Minibinder edits against a bacterial thioredoxin-like fold protein

The starting design is a helical minibinder of 89 residues: SLAMRLQRMAIIVVINVYEVESIADQIMEEGKDERLKARVKRKFDRFLNRSIRLFAKNSFAGLRQIAAAIRKTRAELRAALRAVRKANQ

Its target is a bacterial thioredoxin-like fold domain-containing protein: MAKKVEILGKGCPRCKQTEKIVRMAIEELGIDAVVEKVQDINEIVSRGVVATPAVAVDGKVVISGKIPSLDEVKKVLQQA

The two are predicted to dock like this:
């Protein structure tokens, strides 16, 4: 089953960098994942997120309020 | 409804957190004093971590506490940004 990875944020440079890192982690791990962007503030708030960029894996927010490292993303993708 | 009022307040809080982040970013970009920048980063990181915990409560009380933290932190960061800009003159 493909993992659903969501990047939550308004699309600022921090969010774009986070997306790049997430896609790199998926490629390096060789996992089956779909990356989606969530930029609507109503949806972001509904997800309980106050600090962006945030990363959710299969609906669960696992990183928020920072640009994560590549290793950090790999860890959350393997643990989710 | 109560749920809609909570959602509206939560949106306002998030917009204001974005503003505080923007001020911190401007200090990091314009500042030349590394000790000041480190102090601002620590203050912002603590503010953000607290805001995350309070926001997770999904309550008016939690949102009010974040709002108070926003007012305090925004004032402190605005003062720091003014000092940075004066030093750059």
């Amino acid at each position: 089953m493909a993992k659903k990875v969501e990047i939550l944020g308004k699309g600022c440079p921090r969010c774009k960098q986070t997306e790049k890192i997430v896609r790199m982690a998926i490629e390096e791990l060789g996992i089956d994942a779909v990356v989606e962007k969530v930029q609507d503030i109503n949806e972001i708030v509904s997800r309980g997120v106050v600090a962006t960029p945030a990363v959710a894996v299969d609906g669960k927010v696992v990183i928020s309020g920072k640009i994560p490292s590549l290793d950090e993303v790999k860890k959350v993708l393997q643990q989710a | 409804s109560l749920a809609m009022r909570l959602q509206r307040m939560a949106i306002i809080v998030v917009i204001n957190v974005y503003e505080v982040e923007s001020i911190a970013d401007q200090i990091m970009e314009e500042g030349k004093d590394e000790r000041l920048k480190a102090r601002v980063k620590r203050k912002f990181d603590r503010f953000l971590n607290r805001s995350i915990r309070l926001f997770a409560k999904n309550s008016f009380a939690g949102l009010r506490q974040i709002a108070a933290a926003i007012r305090k932190t925004r004032a402190e960061l605005r003062a720091a940004l003014r000092a940075v800009r004066k030093a750059n003159q």

Every structure and binding outcome here is a computer prediction, and none has been measured.

Two binder helices form the interface. On helix 1, Ile11, Val14 and Ile15 cover a hydrophobic patch made of target Ile41, Val45 and Val50. Further along, binder Tyr18 rests against target Lys10, while binder Glu21 and Asp25 form salt bridges with target Arg14. On helix 2, Leu48 and Ile52 meet target Ala51, and binder Phe55 lies on the target loop from Gly48 to Val50. Each step edits the running best, which at first is this design.

1. Binder Tyr18, on helix 1, leans on target Lys10. Does Y18M hurt or help binding? Result: It is predicted to help, and Y18M joins the running best. Met18 keeps the contact with target Lys10 and also reaches target Ile41. A flexible, nonpolar chain probably fits the edge of the hydrophobic patch better than a rigid ring does.

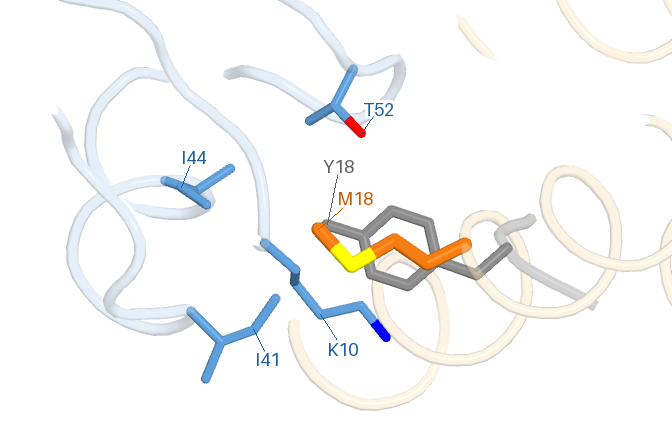
Y18M is shown with the old side chain in gray, the new one in orange, and target Lys10, Ile41, Ile44 and Thr52 in blue. Throughout, dashed lines are the polar contacts of just the one model drawn; the description keeps to bonds found in a majority of the models.

2. Binder Gln7, early in helix 1, grazes target Asn42, Val45 and Ser46. What verdict does Q7L earn? Result: Neutral; predicted binding is flat, and the running best keeps Gln7. Leu7 only brushes target Val45, so the position seems too peripheral for extra hydrophobicity to matter.

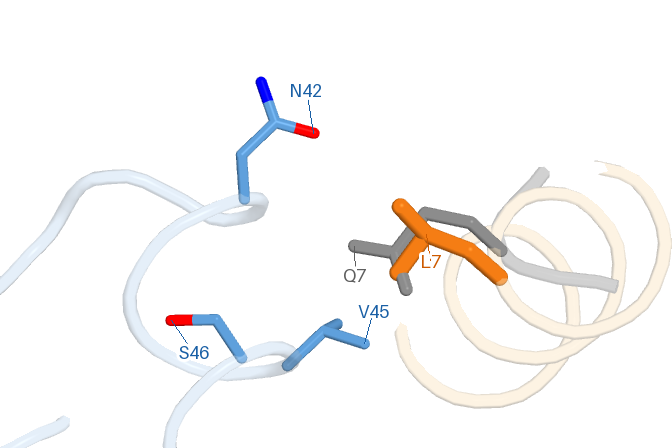
Q7L is shown with target Asn42, Val45 and Ser46.

3. Binder Phe55, on helix 2, lies against target Gly48, Val49 and Val50. If F55V is introduced, does binding go down? Result: Yes, predicted binding drops steeply, and Phe55 stays. The variant cannot be placed reliably on the target, so its contacts are unknown. A short, branched valine probably cannot cover the loop as the broad ring does.

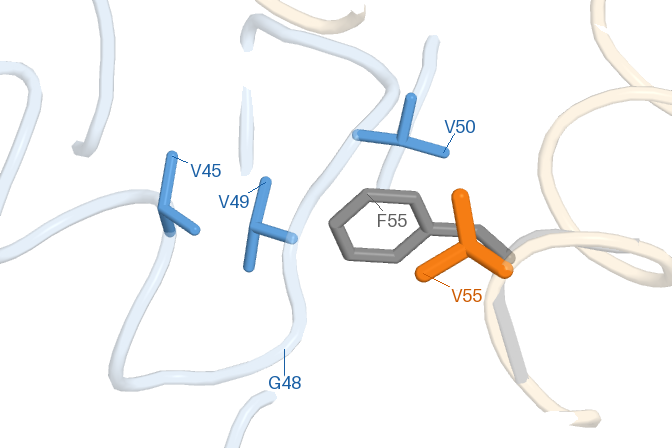
F55V is laid onto the earlier design's pose, with target Val45, Gly48, Val49 and Val50.

4. Binder Met18 contacts target Lys10 and Ile41. How does M18A change affinity? Result: It probably lowers it, by this prediction, so Met18 is retained. Ala18 has no lasting contact with the target, presumably because a methyl group is too short to reach either partner.

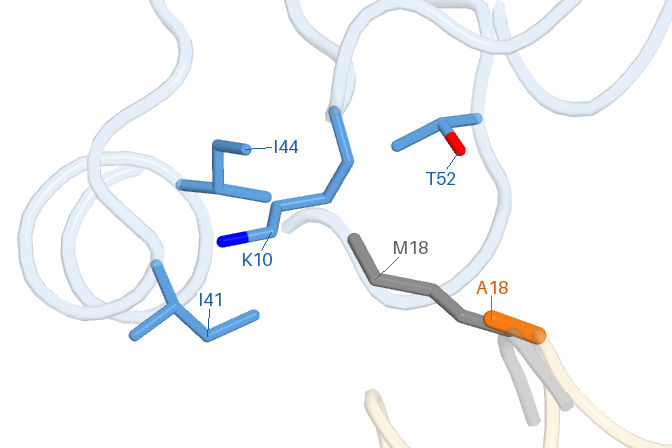
M18A is shown with target Lys10, Ile41, Ile44 and Thr52.

5. Binder Ala10, on helix 1, just reaches target Val45. How does A10V rate as an edit? Result: Most likely harmful, with a large fall in predicted binding, and Ala10 stays. Val10 makes faint contact with target Val45 and Val50, which does not explain so large a loss. Valine's branching may crowd its neighbours or suit the helix less well than alanine.

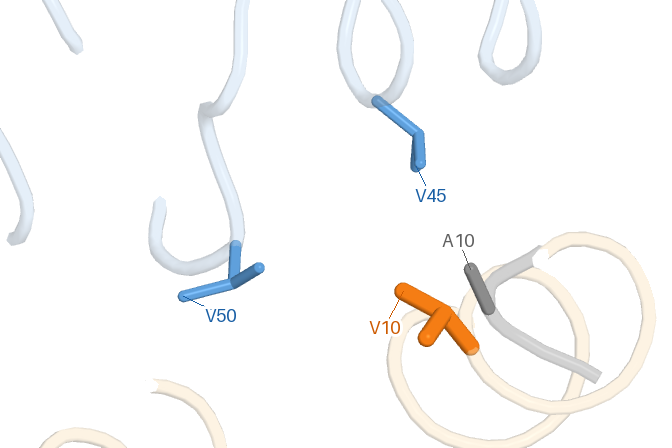
A10V is shown with target Val45 and Val50.

6. The ring of binder Phe55 covers the target loop from Gly48 to Val50. Should the F55L variant bind worse than the running best? Result: Yes, it is expected to bind far worse and is set aside. As with valine, no trustworthy bound arrangement emerges. Leucine is also hydrophobic, so the loop appears to need the size or flat face of the ring.

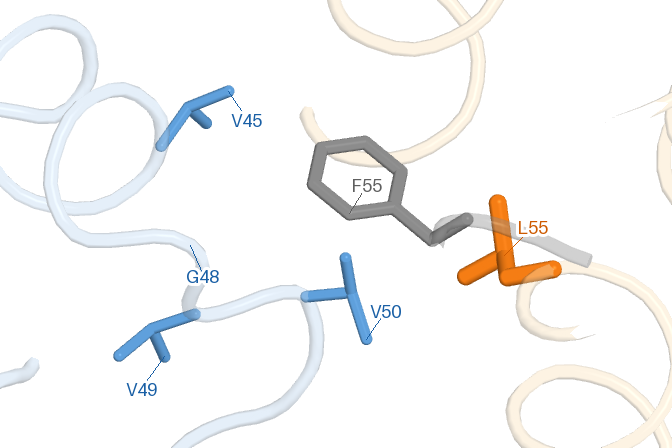
F55L is shown with target Val45, Gly48, Val49 and Val50.

7. Binder Ala24, on helix 1, has no consistent contact with the target. Does A24Y hurt or help binding? Result: It is predicted to help greatly, and the running best becomes Y18M/A24Y. Tyr24 only skims target Arg14, but binder Glu21 gains a hydrogen bond to the backbone of target Thr52. The benefit may be largely indirect, with the ring settling the polar groups around that arginine.

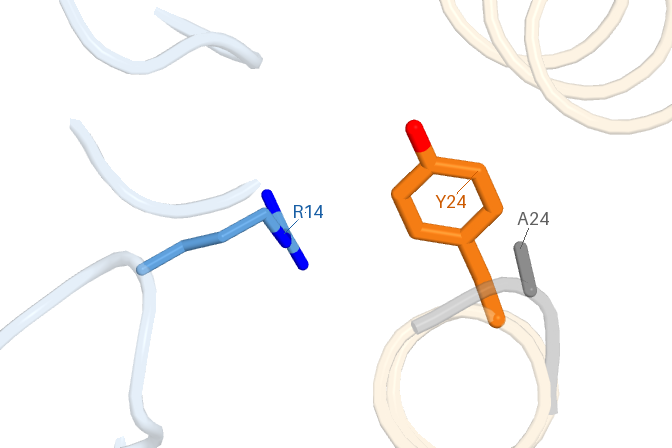
A24Y is shown with target Arg14.

8. Binder Val14, on helix 1, nestles among target Ile41, Val45 and Val50. What is the verdict on V14I? Result: Unfavorable; computed binding goes down sharply, and Val14 remains. Ile14 keeps target Val45 and Val50 but trades Ile41 for Ile44, while binder Asp25 stops packing against target Arg14. An extra carbon in a snug site may shift the helix enough to disturb contacts several turns away.

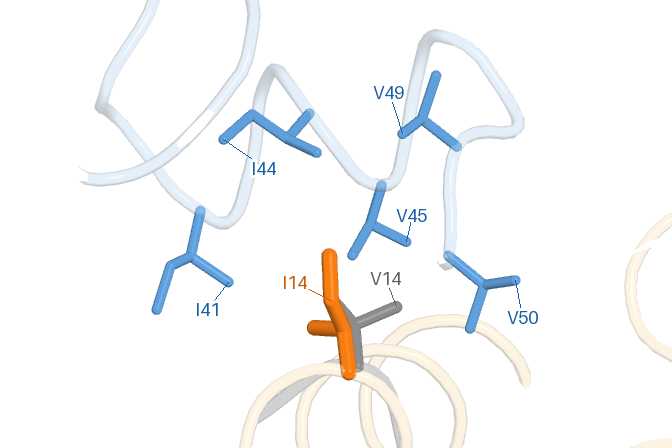
V14I is shown with target Ile41, Ile44, Val45, Val49 and Val50.

9. Binder Glu21, on helix 1, sits against target Arg14 and Thr52, forming a salt bridge with the arginine and hydrogen bonds to the threonine's backbone and side chain. With E21Q, does binding go down? Result: Yes, it drops in the prediction, and Glu21 is kept. Gln21 still meets target Arg14 and bonds to the backbone of target Thr52, but loses the salt bridge and the other threonine contacts. Since the shape hardly changes, the missing carboxylate is the likely cause.

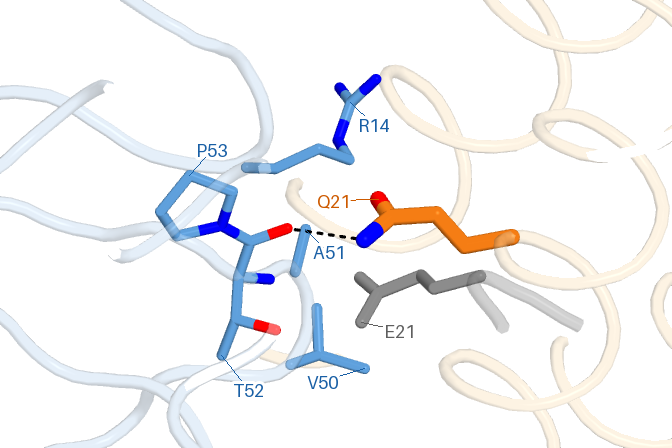
E21Q is shown with target Arg14, Val50, Ala51, Thr52 and Pro53.

10. Binder Val13, on helix 1, lightly touches target Val50. What does V13L do to affinity? Result: It probably lowers it, as modelled, and Val13 stays. Although longer, Leu13 holds no stable contact with the target. Losing so light a touch is an incomplete explanation, and valine may simply fit its surroundings better.

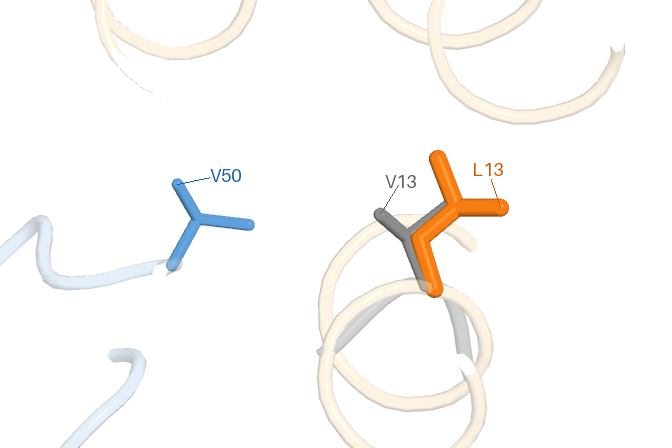
V13L is shown with target Val50.

11. Binder Met18 still spans target Lys10 and Ile41. How does M18S rate? Result: Most likely harmful; predicted binding falls, and Met18 is retained. Ser18 merely grazes target Lys10 and misses target Ile41. Together with the tyrosine and alanine versions, this suggests that reaching the isoleucine is what makes methionine useful.

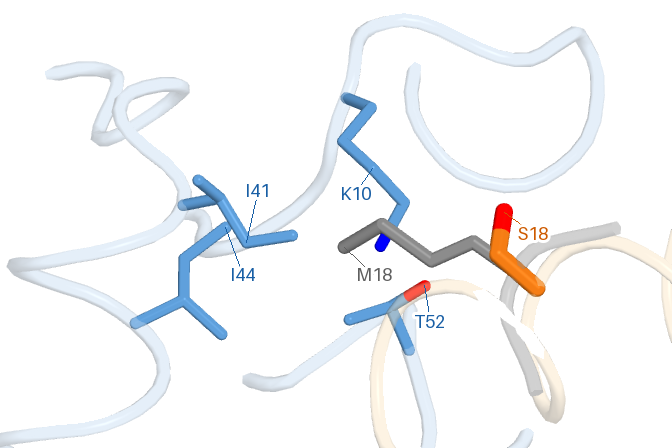
M18S is shown with target Lys10, Ile41, Ile44 and Thr52.

12. In the running best, binder Gln7 brushes target Asn42 and Val45. Should the Q7H variant bind worse? Result: No, it is expected to bind about the same, and the running best is unchanged. His7 rests more fully on target Val45, yet that contact brings no clear gain. As with leucine, this edge position appears tolerant.

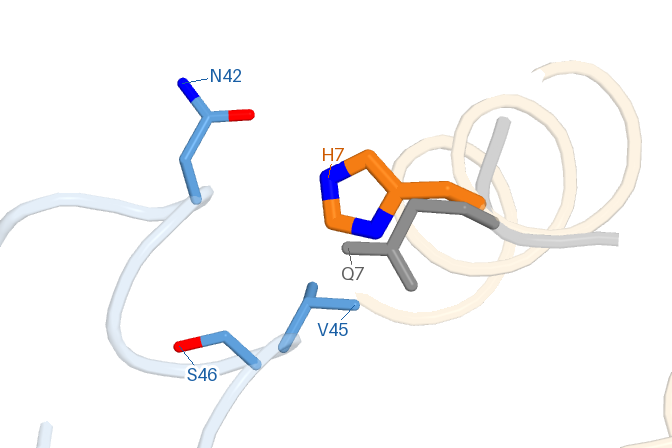
Q7H is shown with target Asn42, Val45 and Ser46.

13. Binder Leu48, on helix 2, contacts target Ala51 and Gly65. Does L48P hurt or help binding? Result: It is predicted to hurt badly and is not carried forward. Pro48 keeps only target Gly65, and binder Asp25 loses its packing against target Arg14. Proline lacks the backbone NH that a helix uses for hydrogen bonding, so distortion of helix 2 is the likely cause.

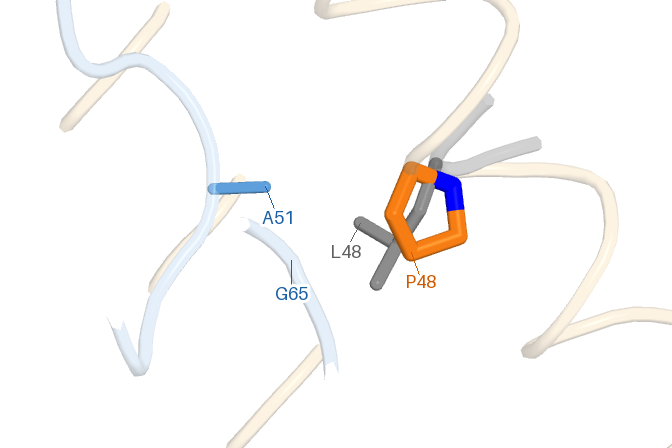
L48P is shown with target Ala51 and Gly65.

14. Binder Phe44, on helix 2, lies against target Arg14 in the running best. What verdict does F44E get? Result: Unfavorable; modelled binding goes down, and Phe44 stays. Despite its opposite charge, Glu44 makes no lasting contact with the arginine or any other target residue, and binder Leu48 loses target Gly65. The ring probably offers the arginine a flat surface that glutamate cannot replace.

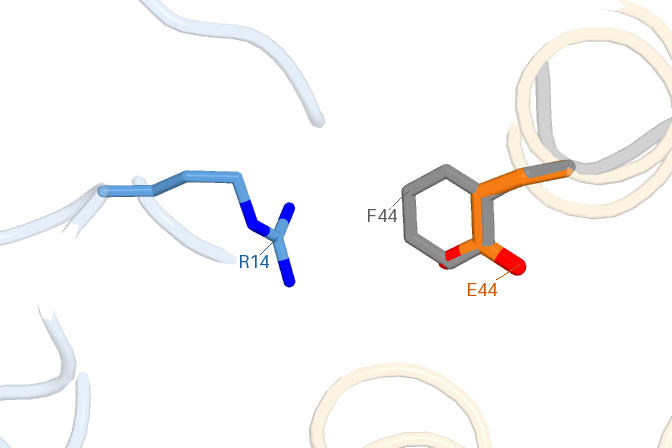
F44E is shown with target Arg14.

15. Binder Phe44 presents its ring to target Arg14. If F44W is introduced, does binding go down? Result: Yes, predicted binding drops a long way, so Phe44 is kept. Trp44 has no steady hold on the target. Binder Val17 also loses target Val50, and binder Glu21 loses its hydrogen bonds to target Thr52. The larger ring probably fits poorly and unsettles helix 1, so aromatic character alone seems insufficient.

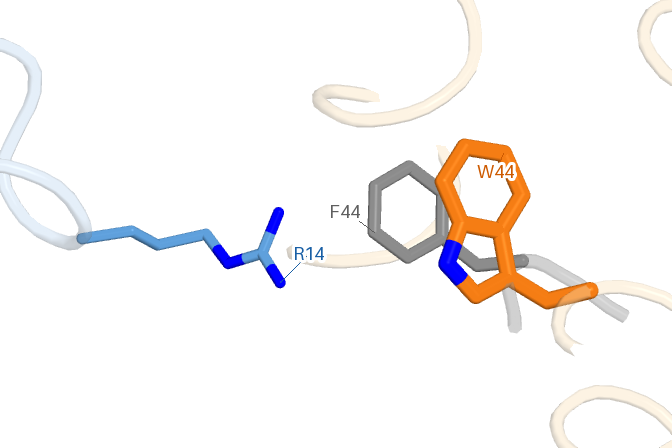
F44W is shown with target Arg14.

16. Binder Ala80, on helix 3, makes no regular contact with the target. How does A80T change affinity? Result: It probably leaves it unchanged, according to the prediction, and Ala80 remains. Thr80 does not engage the target either, and its distance from the interface likely explains the indifference.

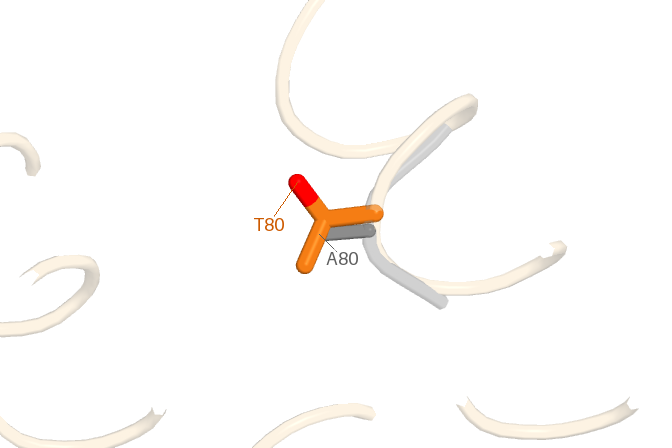
A80T is shown with no target residue close enough to be drawn.

17. Binder Leu48 rests on target Ala51 and Gly65, both in loops. How does L48T rate? Result: Most likely beneficial; predicted binding rises, and L48T joins the running best. Thr48 keeps target Gly65 and gives up target Ala51, so the contacts do not explain the gain. A smaller, partly polar side chain may suit the exposed loop backbone. Proline keeps the same partner yet fares far worse, which supports blaming its effect on the helix.

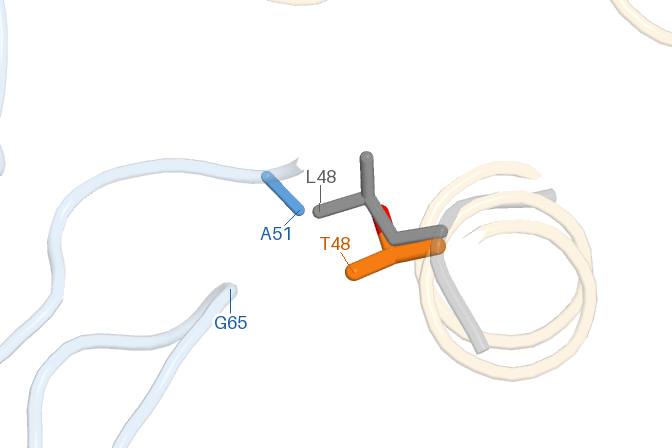
L48T is shown with target Ala51 and Gly65.

The best design overall is Y18M/A24Y/L48T: SLAMRLQRMAIIVVINVMEVESIYDQIMEEGKDERLKARVKRKFDRFTNRSIRLFAKNSFAGLRQIAAAIRKTRAELRAALRAVRKANQ

It is predicted to bind far better than the starting design, and its interface is modelled with confidence.

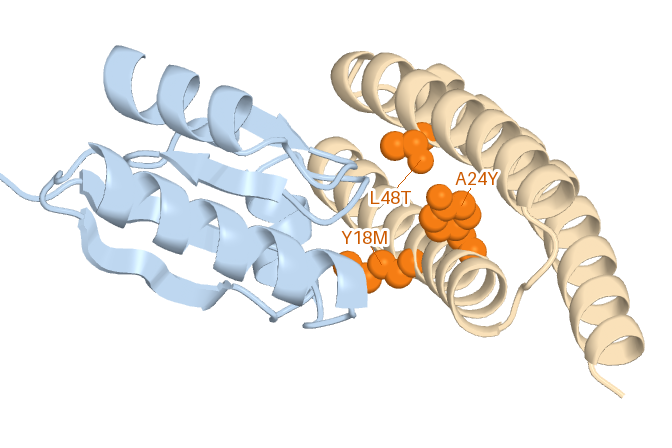
The whole final complex is shown with the target in pale blue, the binder in pale orange, and the Y18M/A24Y/L48T side chains as orange spheres.

What does this target want from a binder? The predictions favor closely fitted nonpolar side chains over target Ile41, Val45 and Val50, supplied by binder Ile11, Val14, Ile15 and Val17, with a long, flexible Met18 spanning target Lys10 and Ile41. Along the target's loops, they favor the ring of binder Phe55 over target Gly48 to Val50 and a compact binder Thr48 against target Gly65. Binder Ile52 covers target Ala51, though it is never varied, and neither are binder positions 11, 15, 17 and 25.

Around target Arg14, the predictions favor acids and rings together. Binder Glu21 and Asp25 supply salt bridges, Glu21 also hydrogen bonds to target Thr52, and binder Phe44 rests on the arginine with Tyr24 close by.

They disfavor larger side chains at binder positions 10, 13 and 14, short ones at 18, loss of the charge at 21, glutamate or tryptophan at 44, proline at 48, and aliphatic replacements at 55. The edits tried at binder positions 7 and 80 make little predicted difference.